Client: The target is insertion element IS150 protein InsJ-like helix-turn-helix domain-containing protein.

Target sequence: MQSLSFMPKHLTVKAHLTIEELERRYRQARDAIELTHYQTIWLLAQGRSTKDISAVVGYTPNSIRRLTREYNQHGPEVLRNRRRNQLGAPTLLTKWQQAQLAQALQGPAPDGGLWNSRRVAEWMSKLLNRPVGVQRGWEYLRLIQKRIEGAQPWSKTDV

Starting minibinder: MPESELSSDERAGFNIILYLLAFASGDGEFGRREPSRELLRYLANPHAVRIAKRLARRLFKEAKGDPEARELLRYILLILSFFEDDD

This is the structural model for those sequences.
């Protein structure tokens, strides 16, 4: 007879969040790091092995064990993207949403005119389903235009 | 090529390109669709992103004379620049 106290095959996950809440956060995550963190702990809470989880999420077993220990010891806030949270200013758009804005800026604004801070704010408001101020539109317009200018593959050597 | 000959990072990098090609081929309303969970997971792997960037640059060079393919690959490289690490 094997007991879990002698030879555990799975990491123990404290019930800081229910399986249902972990699933909800996984389904709602839009940050790539947070997505992976919630999926890892959600699968562990379901009893999946570290090996199976490693194959699904792409983390090494050692990284999974480290994440699980941090989660057990400090609670669910360790699953959030620490780099984003530690910078002090919340990012309004995820990396993917910033790429979506960059794509939109390659063409005309939705009303056919030129992009400006107001039109970016309106685009962001529609994407996020909440009001976004013109100042945030200005900030993202400048950020994304700089990124577009710096990312041209032909501008470095030829063309 | 057999799957056993590709590392997990190489496979993820190739899949990033396949997913982004499919996504970038959509119309403007598809460009506002959310990425799949699988794509986001691959994009969280900086080694896979680096491999995907290298592949996209090679494909861009090979697509001389195909301006539509180059435009698509230019967009893919722009997307990948948002997921780039500094290492």

Consultant: The structures and outcomes discussed here are computed predictions, plausible but untested by experiment.

Client: With the starting binder as the reference, what do R41K and L78F do?

Consultant: The modelled interface deteriorates. In the reference, R41 in binder helix 2 hydrogen-bonds to the backbone of target V56, and L78 in helix 4 rests against target A102, R147 and I148. This design cannot be placed reliably. Phenylalanine may be too bulky there, but either mutation could be responsible, and neither is kept.

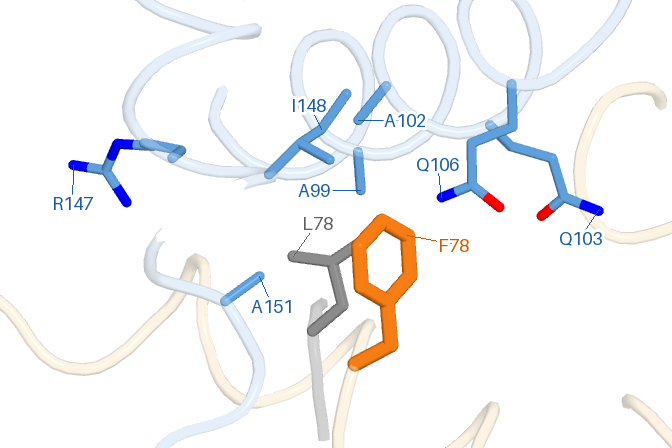
L78F near target A102, R147 and I148, with the old side chain gray, the new one orange and target residues blue. In every panel, a dashed line is a polar contact in that particular model; only those that persist from model to model count as bonds in the text.

Client: What about R37P with F82I?

Consultant: The modelled interface holds level, so the reference stays. Proline in helix 2 still touches target Y26 and L35 but loses arginine's hydrogen bond to target R27. In helix 4, I82 trades target A102 and I144 for K95, adding a backbone hydrogen bond, while some contacts elsewhere disappear.

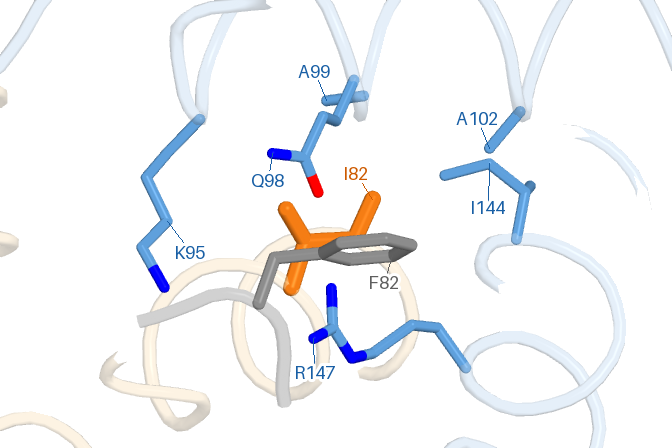
F82I among target K95, Q98, A99, A102, I144 and R147.

Client: And L78M, F82V and F83A together?

Consultant: The modelled interface deteriorates sharply, and the design is dropped. The original helix 4 residues cover a stretch of the target, with binder F83 against target K95 and W96. No dependable pose remains, plausibly because shrinking both phenylalanines removes too much nonpolar surface, though L78M may contribute.

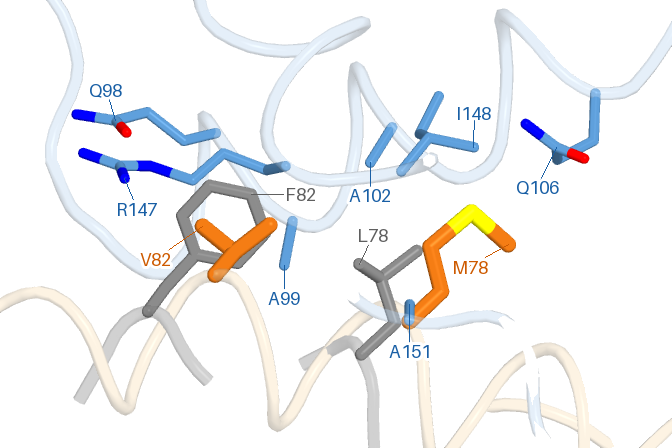
F82V and L78M near target Q98, A99, A102, R147 and I148.

Client: How does R37P fare alongside L40D?

Consultant: There is little change in the modelled interface, and the reference stands. Binder R37 loses its hold on target Y26, R27 and L35, while L40 only grazes that region and aspartate finds no lasting partner. The pose shifts without a clear penalty, suggesting that these helix 2 contacts matter little.

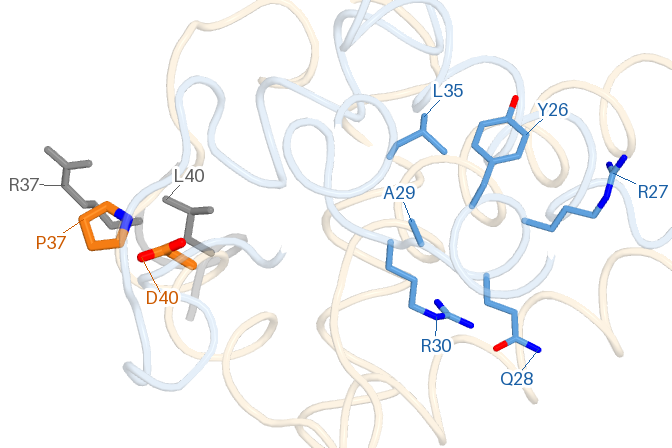
R37P and L40D beside target Y26, R27, R30 and L35.

Client: What happens with G31L and L78I?

Consultant: The modelled interface improves, making this design the reference. Binder G31, in a loop, only brushes target Q100, whereas leucine makes a backbone hydrogen bond to it, replacing one from binder R33, and lies against target Q103. I78 keeps only target I148, while binder R74 and Y75 gain target Q106. A nonpolar side chain may help seat the loop, but the mutations' effects cannot be separated.

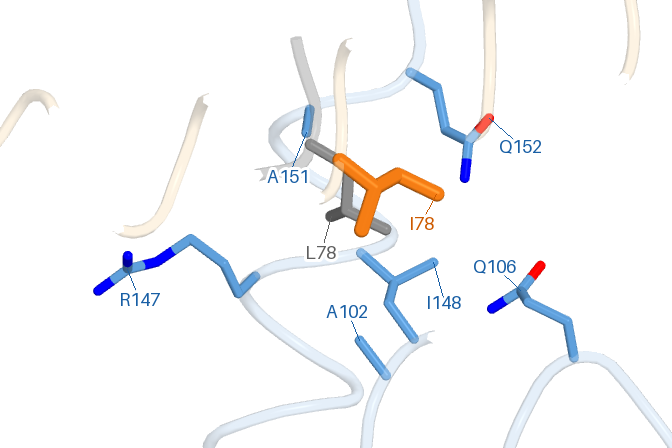
L78I near target A102, Q106, R147 and I148.

Client: Suppose that design takes R37P and K64Q?

Consultant: The modelled interface is about as good as before, and neither is adopted. Proline removes hydrogen bonds to the backbone of target Y26 and R27, and the pose moves. Binder loop position 64 has no stable contact either way. Again, R37 looks dispensable.

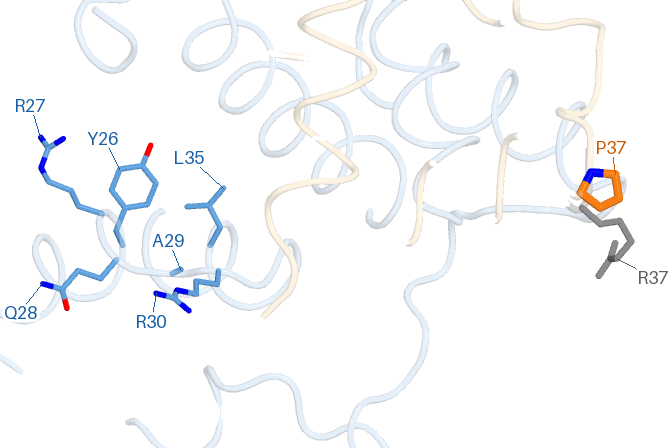
R37P beside target Y26, R27 and R30.

Client: What comes of Y75K with F82I?

Consultant: This pair improves the modelled interface and joins the reference. In helix 4, K75 gives up tyrosine's contacts with target Q103 and Q106. I82 again exchanges target A102 and I144 for K95, and binder I78 gains target A151. The contacts do not clearly explain the gain, and F82I brings none in its earlier pairing with R37P.

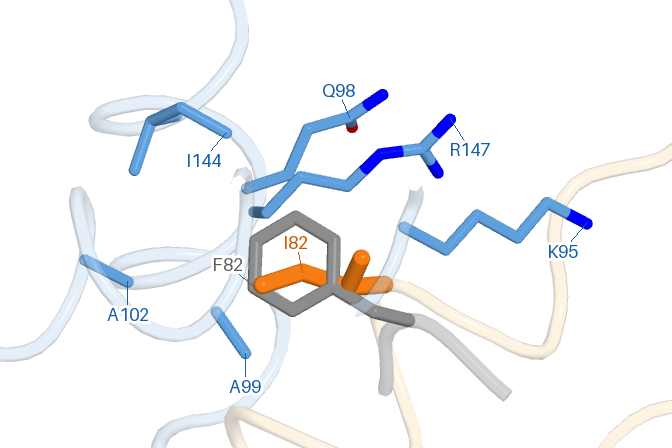
F82I with target K95, Q98, A99 and R147.

Client: How about L39V, R57K and D87M?

Consultant: They leave the modelled interface essentially unchanged and are not retained. The shorter valine in helix 2 loses target W96. Binder R57 in helix 3 and D87 at the chain's end only skim the target, and their replacements make no steady contact. None of these contacts appears essential.

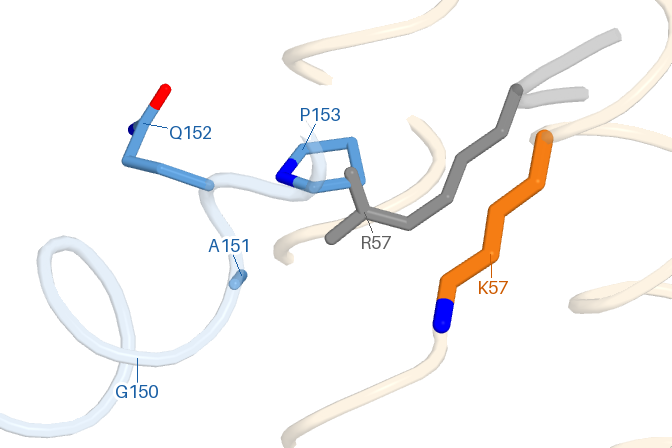
R57K near target G150, A151, Q152 and P153.

Client: And R57K combined with F83R?

Consultant: Here the modelled interface deteriorates greatly, so the reference is unchanged. Binder F83 sits against target K95 and W96, but the new design has no reliable placement. Since R57K is tolerated in the previous design, suspicion falls on F83R, which would put a positive charge beside the target's lysine.

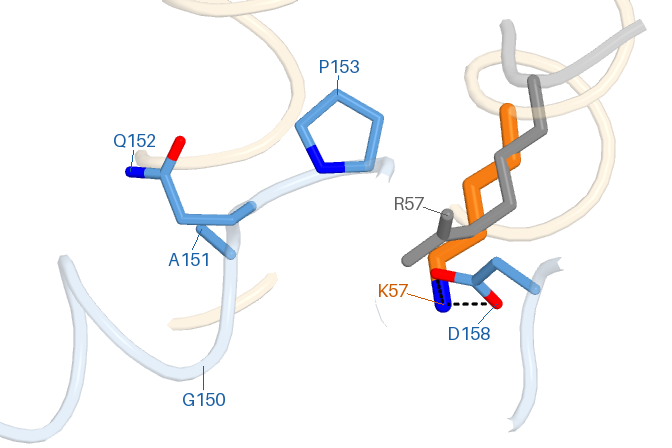
R57K with target G150 through P153 and D158.

Client: What do I82Q and F83L give?

Consultant: The modelled interface deteriorates, and both are discarded. Binder Q82 leaves target K95, reaches A102 and I144, and hydrogen-bonds to R147. L83 still touches target K95 and W96, although binder I78 loses target A151. The contacts offer no clear explanation; partly burying a polar glutamine or losing the aromatic ring might be costly.

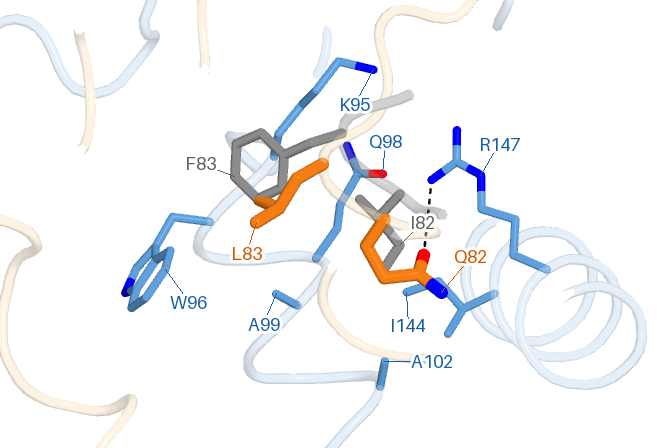
I82Q and F83L near target K95, W96, A99 and R147, with the old binder laid onto the new pose.

Client: What is the effect of S81Y with F83E?

Consultant: A large deterioration of the modelled interface rules this design out, and its pose is uncertain. In the reference, S81 in helix 4 lies just within reach of target R147 and A151, so tyrosine might crowd them. Glutamate at binder position 83 would also replace a nonpolar ring with a charge beside target W96.

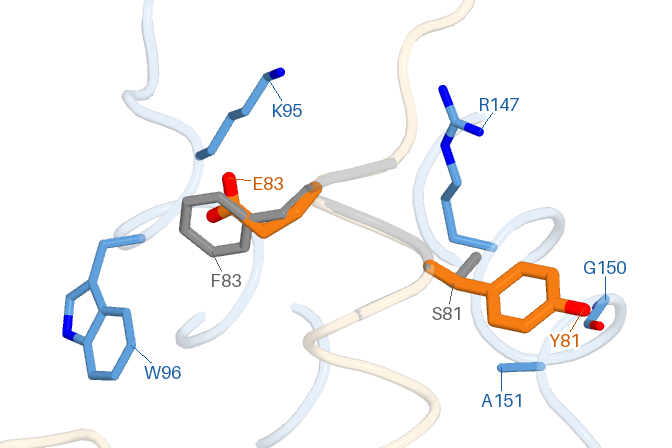
S81Y and F83E near target K95, W96, R147 and A151, with the variant laid onto the earlier design's pose.

Client: How do L31N and F83M compare?

Consultant: The modelled interface stays roughly even, and the reference remains. N31 keeps the backbone hydrogen bond to target Q100 but sheds leucine's packing against target W96, A99 and Q103. M83 retains target K95 and W96, while binder L20 and F30 move onto that tryptophan, perhaps compensating.

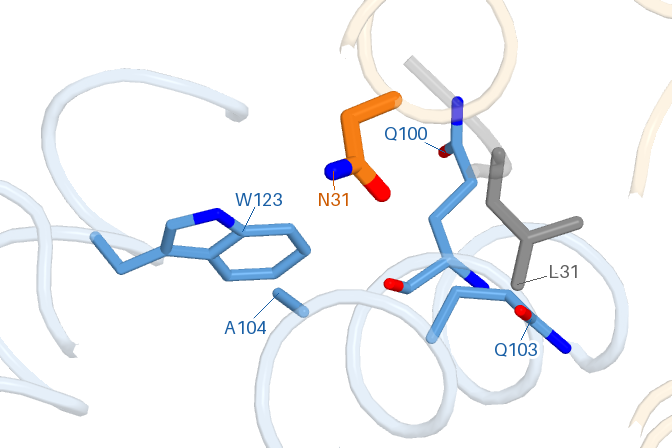
L31N near target Q100 and Q103, with the old binder laid onto the new pose.

Client: What about L39V, R74N and I78M?

Consultant: The modelled interface deteriorates severely, so none carries forward. V39 loses target W96, and N74 in helix 4 loses arginine's hydrogen bond to target Q106. M78 keeps target I148 but leaves A151 for A102, Q103 and Q106. L39V is tolerated earlier, which points toward the helix 4 mutations without distinguishing between them.

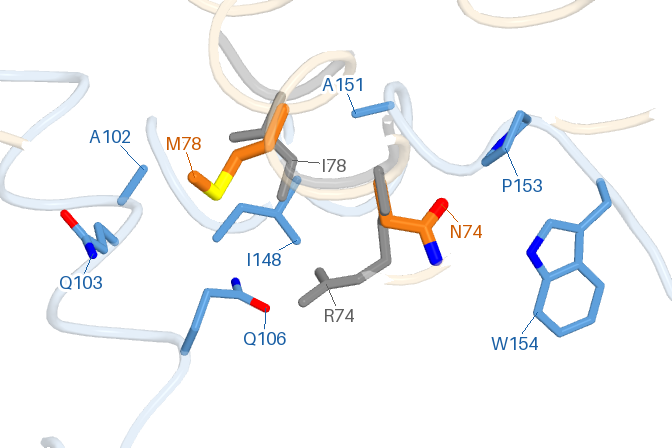
I78M and R74N among target A102, Q106, I148, A151, P153 and W154.

Client: And F30M, R57E and F83I?

Consultant: With these, the modelled interface deteriorates, and the reference holds. In the binder's loop, M30 only grazes target Q103, where phenylalanine rests against it. E57 finds no steady partner, I83 keeps target K95 but loses W96, and binder F60 leaves target P153. These losses may outweigh new packing elsewhere against target W96 and W154.

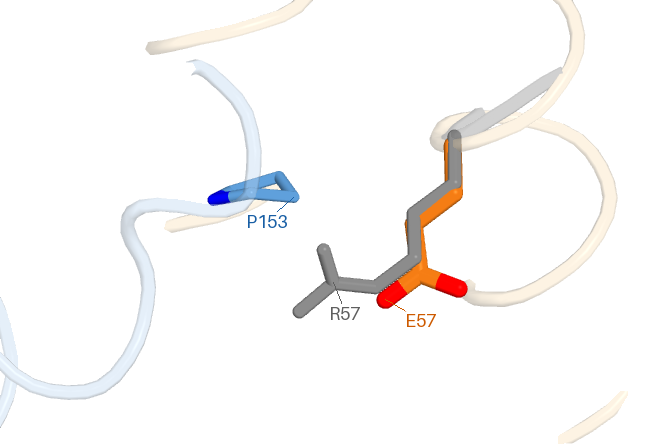
R57E near target P153, with the old binder laid onto the new pose.

Client: What do A44M, K61R and F83Y do?

Consultant: The modelled interface improves, and this design becomes the reference. Y83 stays against target K95 and replaces packing against W96 with a hydrogen bond to its backbone. Position 44 in helix 2 has no stable contact either way, and R61 in helix 3 just reaches target D158. Binder K53 and R57 gain hydrogen bonds to the backbone of target G150, while binder R74 loses target Q106. Tyrosine may suit this spot by offering both a ring and a hydroxyl, though its contribution is not isolated.

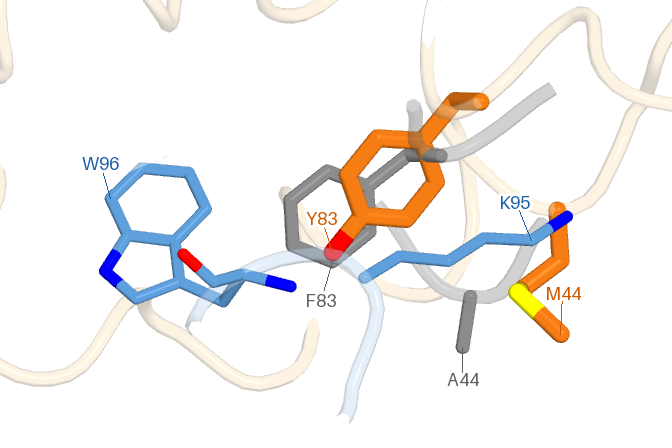
F83Y and A44M, shown with target K95 and W96.

Client: Which design is best overall?

Consultant: That latest reference, carrying G31L, A44M, K61R, Y75K, L78I, F82I and F83Y. Its modelled interface improves greatly on the start and is confidently predicted.

Final sequence: MPESELSSDERAGFNIILYLLAFASGDGEFLRREPSRELLRYLMNPHAVRIAKRLARRLFREAKGDPEARELLRKILIILSIYEDDD

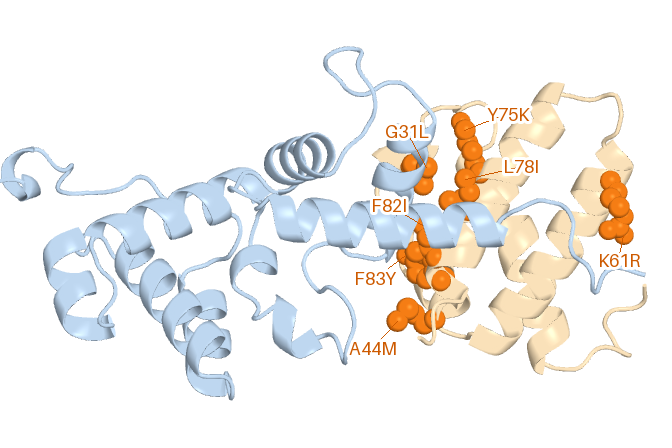
The whole final complex, with the target pale blue, the binder pale orange and side chains that differ from the start as orange spheres.

Client: What does this target want from a binder?

Consultant: The predictions favor nonpolar cover around target W96, supplied by binder F23, F30, L31, P35 and I79, with backbone hydrogen bonds from the loop. In helix 4, they favor isoleucine at 78 against target A151, isoleucine at 82 against target K95, Q98, A99 and R147, and an aromatic at 83, where methionine also appears tolerated. Binder F60 and L77 cover target P153. Polar contacts complete the interface: binder K53 and R57 hydrogen-bond to the target's backbone around G150, while binder S81 and D85 engage target R147.

The predictions disfavor designs with alanine or a charged residue at binder position 83 and, less strongly, leucine or isoleucine there. Designs with phenylalanine or methionine at 78 also fare poorly, whereas the contacts of binder R37 seem expendable. Every mutation comes with others, so these preferences remain inferences.